# Nanobody design against an aminotransferase class I/class II domain-containing protein from Perkinsus

Target: MQRTWKLTVEWRSFITDGLKHINFPGVYGEAWSSWIWIDTGSEDLAEAIVGECKAAGVPIRWGKFGYCMPTYVRLGVRKPSSAKVLINTIDRVVEEHRCASQ

Starting nanobody, numbered sequentially along the chain: QVQLQESGGGLVQAGGSLRLSCAASGSISNIIFAGWYRQAPGKEREFVAAIPTERLTRYADSVKGRFTISRDNAKNTVYLQMNSLKPEDTAVYYCAVELSSSPDVLYWGQGTQVTVSS

This is the structural model for those sequences.
Amino acid sequence: MQRTWKLTVEWRSFITDGLKHINFPGVYGEAWSSWIWIDTGSEDLAEAIVGECKAAGVPIRWGKFGYCMPTYVRLGVRKPSSAKVLINTIDRVVEEHRCASQ
Amino acid sequence: QVQLQESGGGLVQAGGSLRLSCAASGSISNIIFAGWYRQAPGKEREFVAAIPTERLTRYADSVKGRFTISRDNAKNTVYLQMNSLKPEDTAVYYCAVELSSSPDVLYWGQGTQVTVSS
Repeated sequence: MQRTWKLTVEWRSFITDGLKHINFPGVYGEAWSSWIWIDTGSEDLAEAIVGECKAAGVPIRWGKFGYCMPTYVRLGVRKPSSAKVLINTIDRVVEEHRCASQ
Repeated sequence: QVQLQESGGGLVQAGGSLRLSCAASGSISNIIFAGWYRQAPGKEREFVAAIPTERLTRYADSVKGRFTISRDNAKNTVYLQMNSLKPEDTAVYYCAVELSSSPDVLYWGQGTQVTVSS
């Protein structure tokens, strides 16, 4: 009974810890939430992250459509095996984007 | 079965205030996103304000500083405080919510008319 709630907190922390070094402008949501809202700081970056995560088999939600938050993405909390793919994809896309912006 | 009911609309003079409410009924789960949208005659529906978490709010530039979105999770209700209203704020206002029981699904209200006269 309590196991699912505690597992969500653990899986969430795995994701947020893995993304911490990126220093996104904002990462939001309660510690027990199955959802993480991320302000990527740029509509172009948000679009790139969503597209590459979809291509990598770990789709996430762009905040542009329906929510009208075009610089934001929303991550569903997931098990570490999928989360590693998600984290690595996001890290790569952000590095490429920031290098191109220099 | 989730139903949304907007209330608080009406006719107000320019410079006036209104407070819109959007109450979710039939829901037993938490709100994980809420927003207000508006549609004026002959125009597409446009974003007004959102409160995806209790500590994150966003506003359209045209309403920033005049409108305040808030929510009361105990009542499953979302509010839009509208101050310093202008004739260009005239529209049907819709609330939209997403619930933890139905992720990626936005439920929409029927809308409430706000009319701001000069």

All structures and changes in binding are computed predictions, and none has been confirmed by measurement.

## Round 1: I32G/T53I

Here I32G/T53I lowers predicted binding. In the starting nanobody, I32 in CDR1 rests against target W35, and T53 in CDR2 against target G29. Glycine may leave the tryptophan uncovered, but the variant cannot be placed reliably. The starting design remains the current lead.

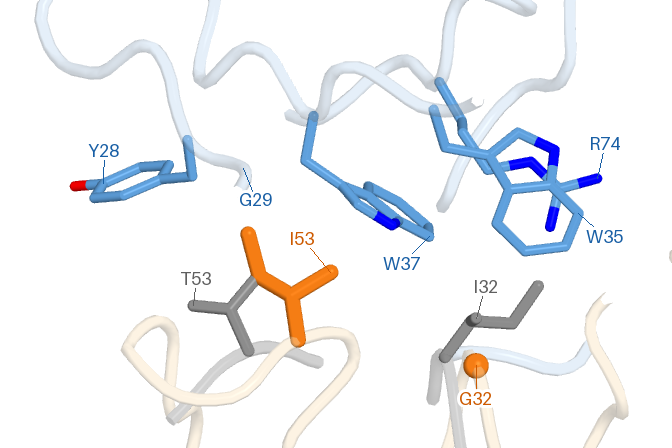
I32G/T53I near target G29 and W35, with old side chains gray, new ones orange and target residues blue. Here and below, any dashes link polar atoms that lie close in one sampled model; some don't hold up in repeat predictions, and the text doesn't count them.

## Round 2: P52V/L56F

With P52V/L56F, predicted binding suffers. In the lead's CDR2, P52 touches target W37 and M69, while L56 meets target Y28 and Y72. Both replacements are nonpolar, so shape may be the difficulty, although their contacts are uncertain.

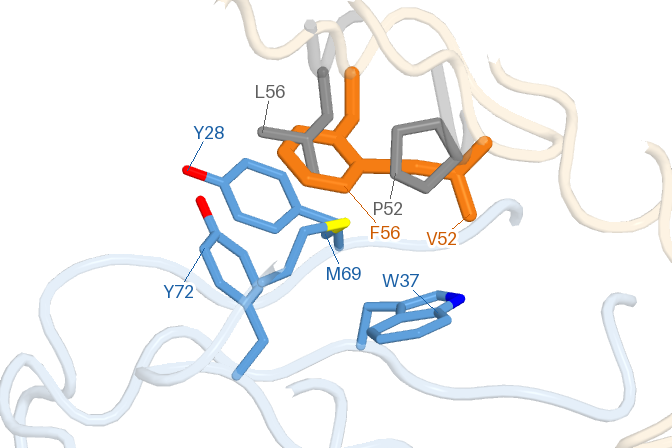
P52V/L56F beside target Y28, W37, M69 and Y72.

## Round 3: F33Y/L56V

When F33Y/L56V is applied, binding is expected to weaken. The CDR1 ring lying against target Y67 gains a hydroxyl, and the side chain reaching target Y28 and Y72 is shortened. No dependable structure shows which matters.

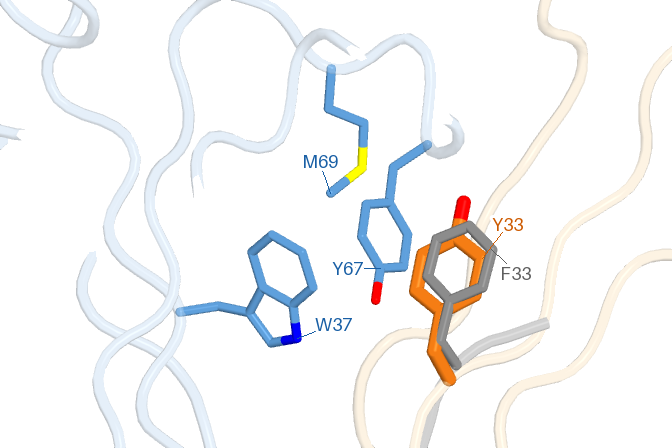
F33Y near target W37, Y67 and M69.

## Round 4: F33H/R58N

Should F33H/R58N be made, recognition of the target is predicted to improve. H33 keeps the contact with target Y67. In CDR2, N58 gives up arginine's contact with target Y72, stays against M69 and gains a hydrogen bond to the C68 backbone, suggesting that a short amide suits this target loop.

Binder L56 also gains target W37 and M69, while binder E98 and L106 lose some packing. Both replacements enter the current lead, and neither can take sole credit.

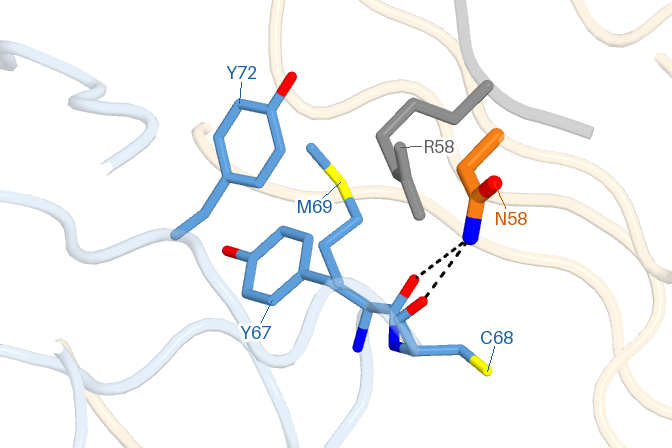
R58N beside target Y67, C68, M69 and Y72.

## Round 5: P52K/L56F

P52K/L56F, compared with the current lead, is predicted to reduce affinity sharply. Binder P52 and L56 together cover target Y28, W37, M69 and Y72. Burying lysine's charge in this largely nonpolar patch could be costly, though the variant's placement is unresolved.

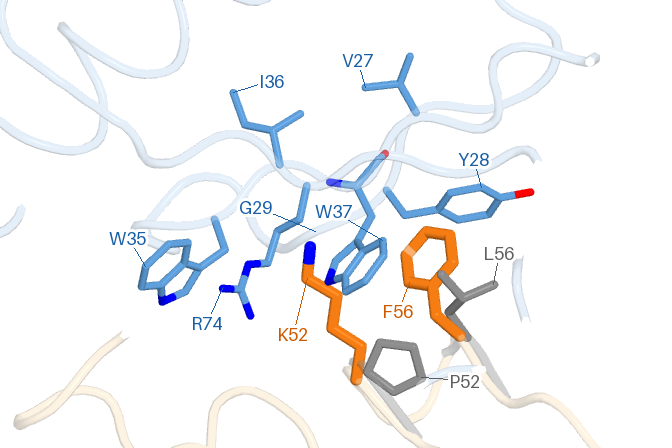
P52K/L56F laid onto the lead's pose, near target Y28, W35 and W37.

## Round 6: P52L/V105T

For P52L/V105T, predicted binding is up by a wide margin. L52 retains proline's contacts with target W37 and M69 and adds Y67. Binder H33 gains packing against target W35 and W37, plus a hydrogen bond to W37.

Position 105 in CDR3 makes no lasting contact before or after, so fuller packing by leucine is the likelier explanation, though it is not tested alone. Both replacements carry forward.

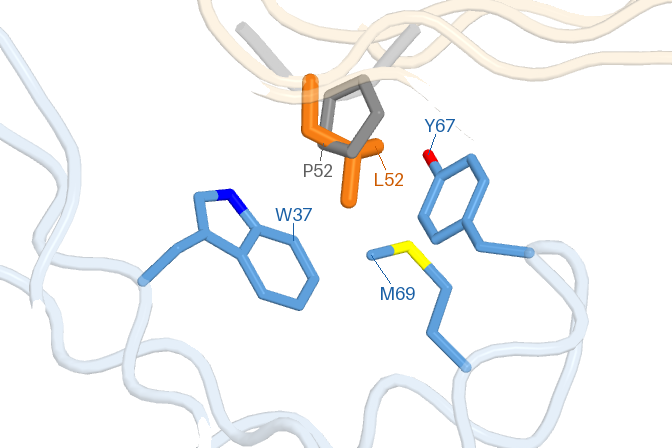
P52L among target W37, Y67 and M69.

## Round 7: N30S/H33D

Here N30S/H33D raises predicted binding. H33 touches target W35, W37, Y67 and R74, hydrogen bonding to W37 and R74. D33 instead forms a salt bridge with R74 and holds Y67 through packing and hydrogen bonds. A small acid plausibly complements the arginine.

Binder A34 and P103 gain backbone hydrogen bonds to target Y67 and R74 respectively, while binder E98 lets go of Y67. Binder position 30 has no stable contact either way. This variant becomes the current lead.

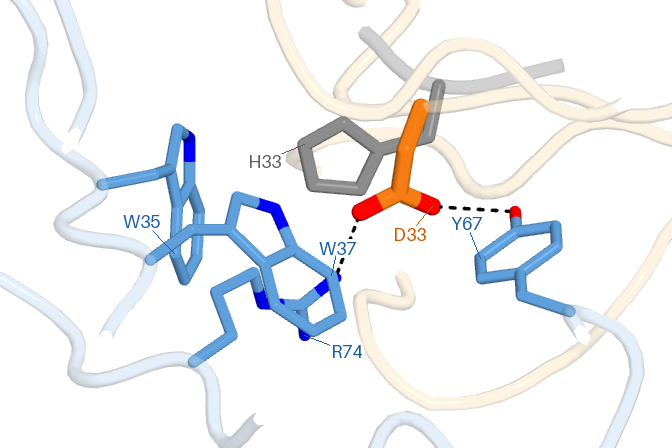
H33D with target W35, W37, Y67 and R74.

## Round 8: L52G/N58R

With L52G/N58R, predicted binding suffers badly. Glycine removes the side chain that meets target W37, Y67 and M69, and arginine replaces the amide bonded to the backbone of target Y67 and C68. Either loss could matter, but the variant yields no trustworthy pose.

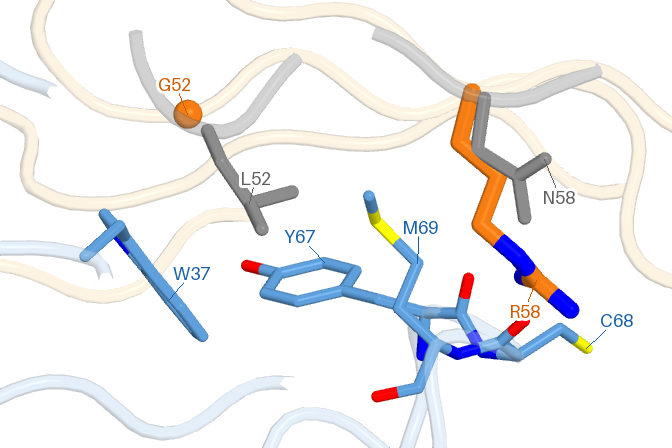
L52G/N58R laid onto the lead's pose, near target W37, Y67, C68 and M69.

## Round 9: I32L/D33E

When I32L/D33E is applied, modelled binding weakens. L32 keeps target W35 but loses R74. E33 retains the salt bridge to target R74 and adds one to R61, yet the backbone hydrogen bonds of binder positions 33, 34 and 103 disappear. The extra charge pairing apparently does not compensate.

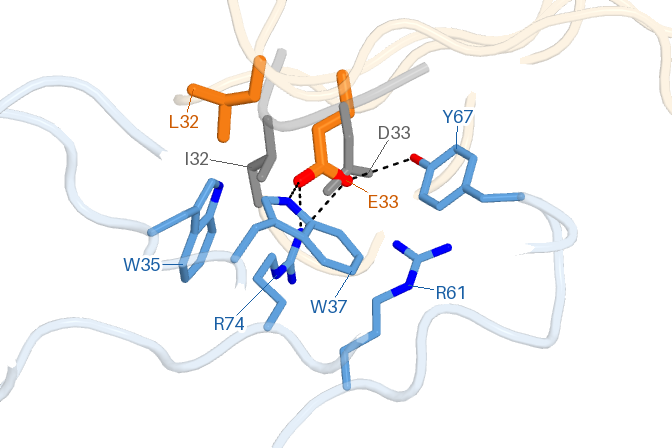
I32L/D33E near target W35, R61, Y67 and R74.

## Round 10: A34Y/L56Y

Should A34Y/L56Y be made, recognition is predicted to deteriorate severely. In the lead, the backbone of A34 bonds to target Y67, and L56 nestles among target Y28, W37, M69 and Y72. The tyrosines may be too bulky, though no reliable complex confirms this.

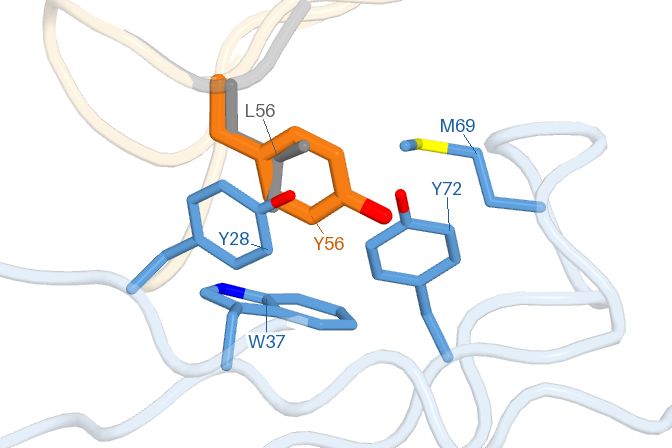
L56Y laid onto the lead's pose, beside target Y28, W37, M69 and Y72.

## Round 11: G35L/E98W

G35L/E98W is predicted to reduce affinity greatly relative to the current lead. In CDR1, L35 presses against target Y67, which glycine only grazes. In CDR3, W98 touches target R61 and Y67 but forfeits glutamate's salt bridges to R61 and R74. Binder D33 and A34 also lose their backbone bonds to Y67. Added packing seems a poor trade for these polar links.

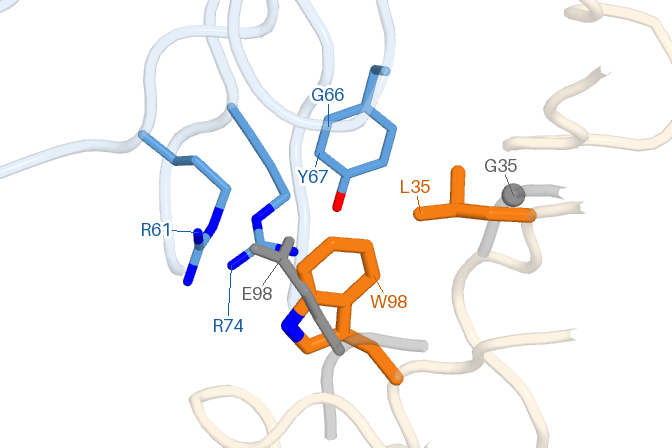
G35L/E98W near target R61, Y67 and R74.

## Round 12: D33Y/G35P

For D33Y/G35P, predicted binding is down steeply. Tyrosine removes the charge paired with target R74, and proline could distort the binder backbone beside target Y67. How the variant would sit remains uncertain.

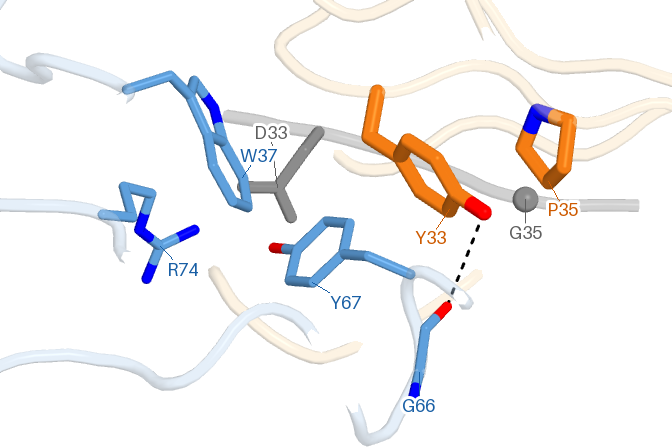
D33Y/G35P with target W37, G66, Y67 and R74.

## Round 13: L52I/L56R

Here L52I/L56R lowers predicted binding. I52 keeps leucine's partners and adds target Y72. R56 gains a hydrogen bond to target Y28 but loses W37. The contacts do not clearly explain the decline, although a charge may be unwelcome in this hydrophobic patch.

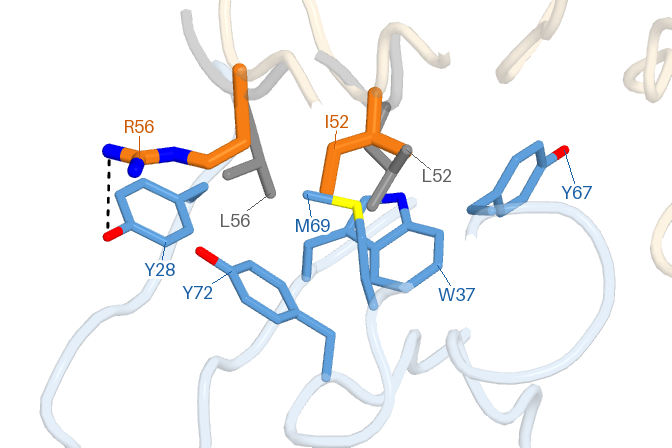
L52I/L56R among target Y28, W37, M69 and Y72.

## Round 14: I32M/A34Y

With I32M/A34Y, predicted binding suffers heavily. M32 touches target W35 and R74 as isoleucine does, but Y34 loses alanine's backbone bond to target Y67. Binder D33 and P103 lose their backbone bonds too. Both variants carrying A34Y fare much worse, suggesting limited room there, though it is never tested alone.

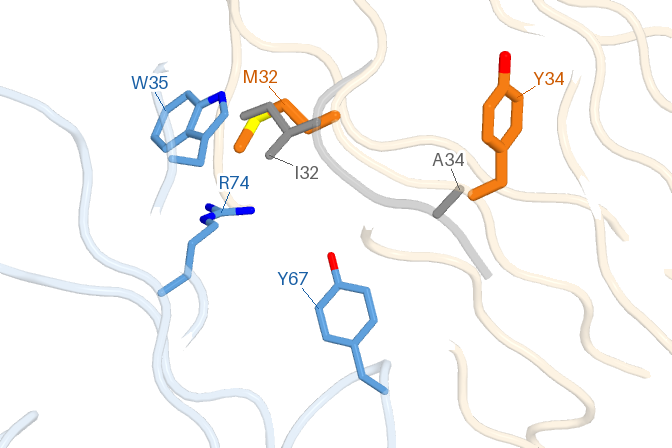
I32M/A34Y beside target W35, Y67 and R74.

## Round 15: D104N/L106Y

When D104N/L106Y is applied in CDR3, binding is expected to weaken. N104 touches target R61 and exchanges the salt bridge with target R74 for a hydrogen bond. Y106 lies against target G66 and Y67, which leucine only brushes, and bonds to the G66 backbone. The lost charge, along with lost hydrogen bonds from binder D33 and A34 to target Y67, may outweigh these gains.

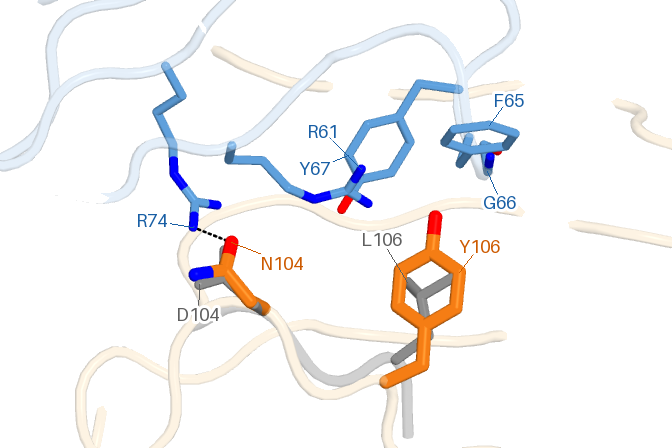
D104N/L106Y near target R61, G66, Y67 and R74.

## Round 16: D33F/L52P

Should D33F/L52P be made, predicted recognition deteriorates sharply. Both positions return to their starting residues. F33 still touches target Y67 but lacks aspartate's hydrogen bonds and its salt bridge to target R74, while P52 falls short of Y67. This supports the value of D33 and L52 as a pair.

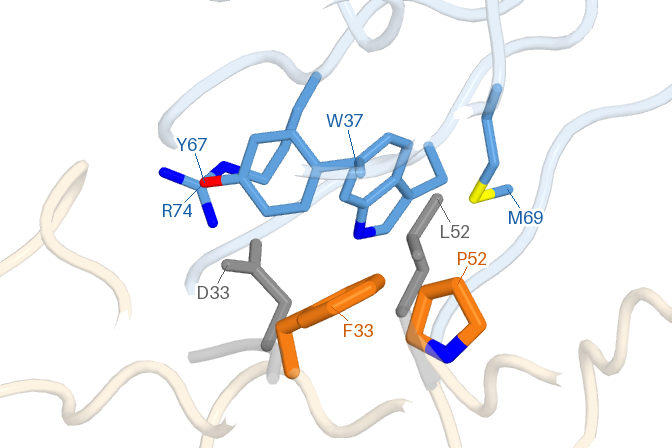
D33F/L52P with target W37, Y67, M69 and R74.

## Round 17: L56W/D104Q

L56W/D104Q, compared with the current lead, is predicted to reduce affinity greatly. W56 keeps target Y28 but loses W37, M69 and Y72, perhaps because it cannot fit where leucine does. Q104 touches target R61 and bonds to the I60 backbone, giving up the R74 salt bridge. Binder D33 and A34 again lose their hydrogen bonds to target Y67.

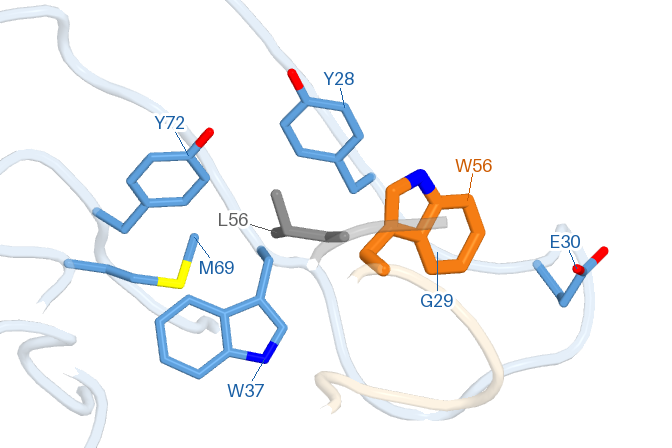
L56W near target Y28, W37, M69 and Y72.

## Round 18: N58F/E98L

For N58F/E98L, predicted binding is far down. Phenylalanine cannot reproduce asparagine's hydrogen bonds to the backbone of target Y67 and C68, and leucine cannot form salt bridges with target R61 and R74. These losses probably contribute, though the variant has no dependable pose.

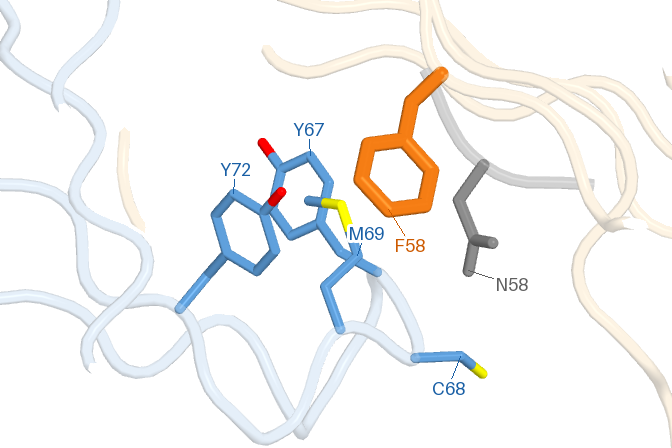
N58F beside target Y67, C68, M69 and Y72.

## What the predictions favor

The best design is the round 7 lead, carrying N30S/F33D/P52L/R58N/V105T. It is predicted to bind far better than the start, and its interface is modelled with confidence.

Final nanobody: QVQLQESGGGLVQAGGSLRLSCAASGSISSIIDAGWYRQAPGKEREFVAAILTERLTNYADSVKGRFTISRDNAKNTVYLQMNSLKPEDTAVYYCAVELSSSPDTLYWGQGTQVTVSS

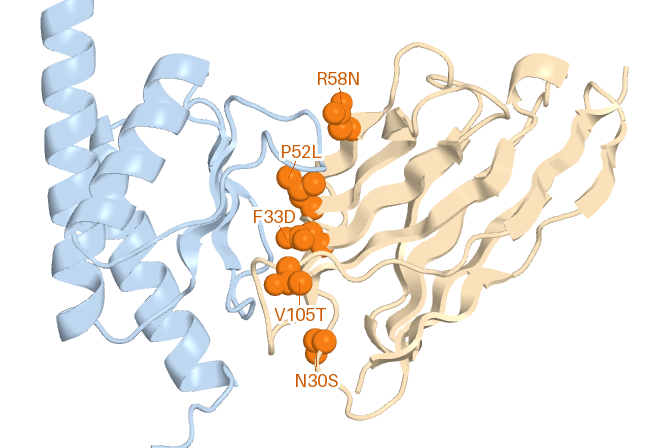
The final complex, with the target pale blue, the binder pale orange and side chains that differ from the start as orange spheres.

The predictions favor acids at binder positions 33, 98 and 104, facing target R74 and, for E98, also R61. They favor medium-sized nonpolar side chains elsewhere: L52 and L56 across target Y28, W37, M69 and Y72, and I32 against target W35. The target's G66 to M69 loop is held by hydrogen bonds from binder D33, the A34 backbone, framework Y37 and the short amide of N58, with packing from framework F47.

Because replacements come in pairs, individual preferences are inferences. The predictions argue against removing the acids, placing positive charge at binder positions 52 or 56, and putting aromatic rings at 34 or 56. They also disfavor new contacts that come at the expense of the CDR1 backbone's hydrogen bonds to target Y67.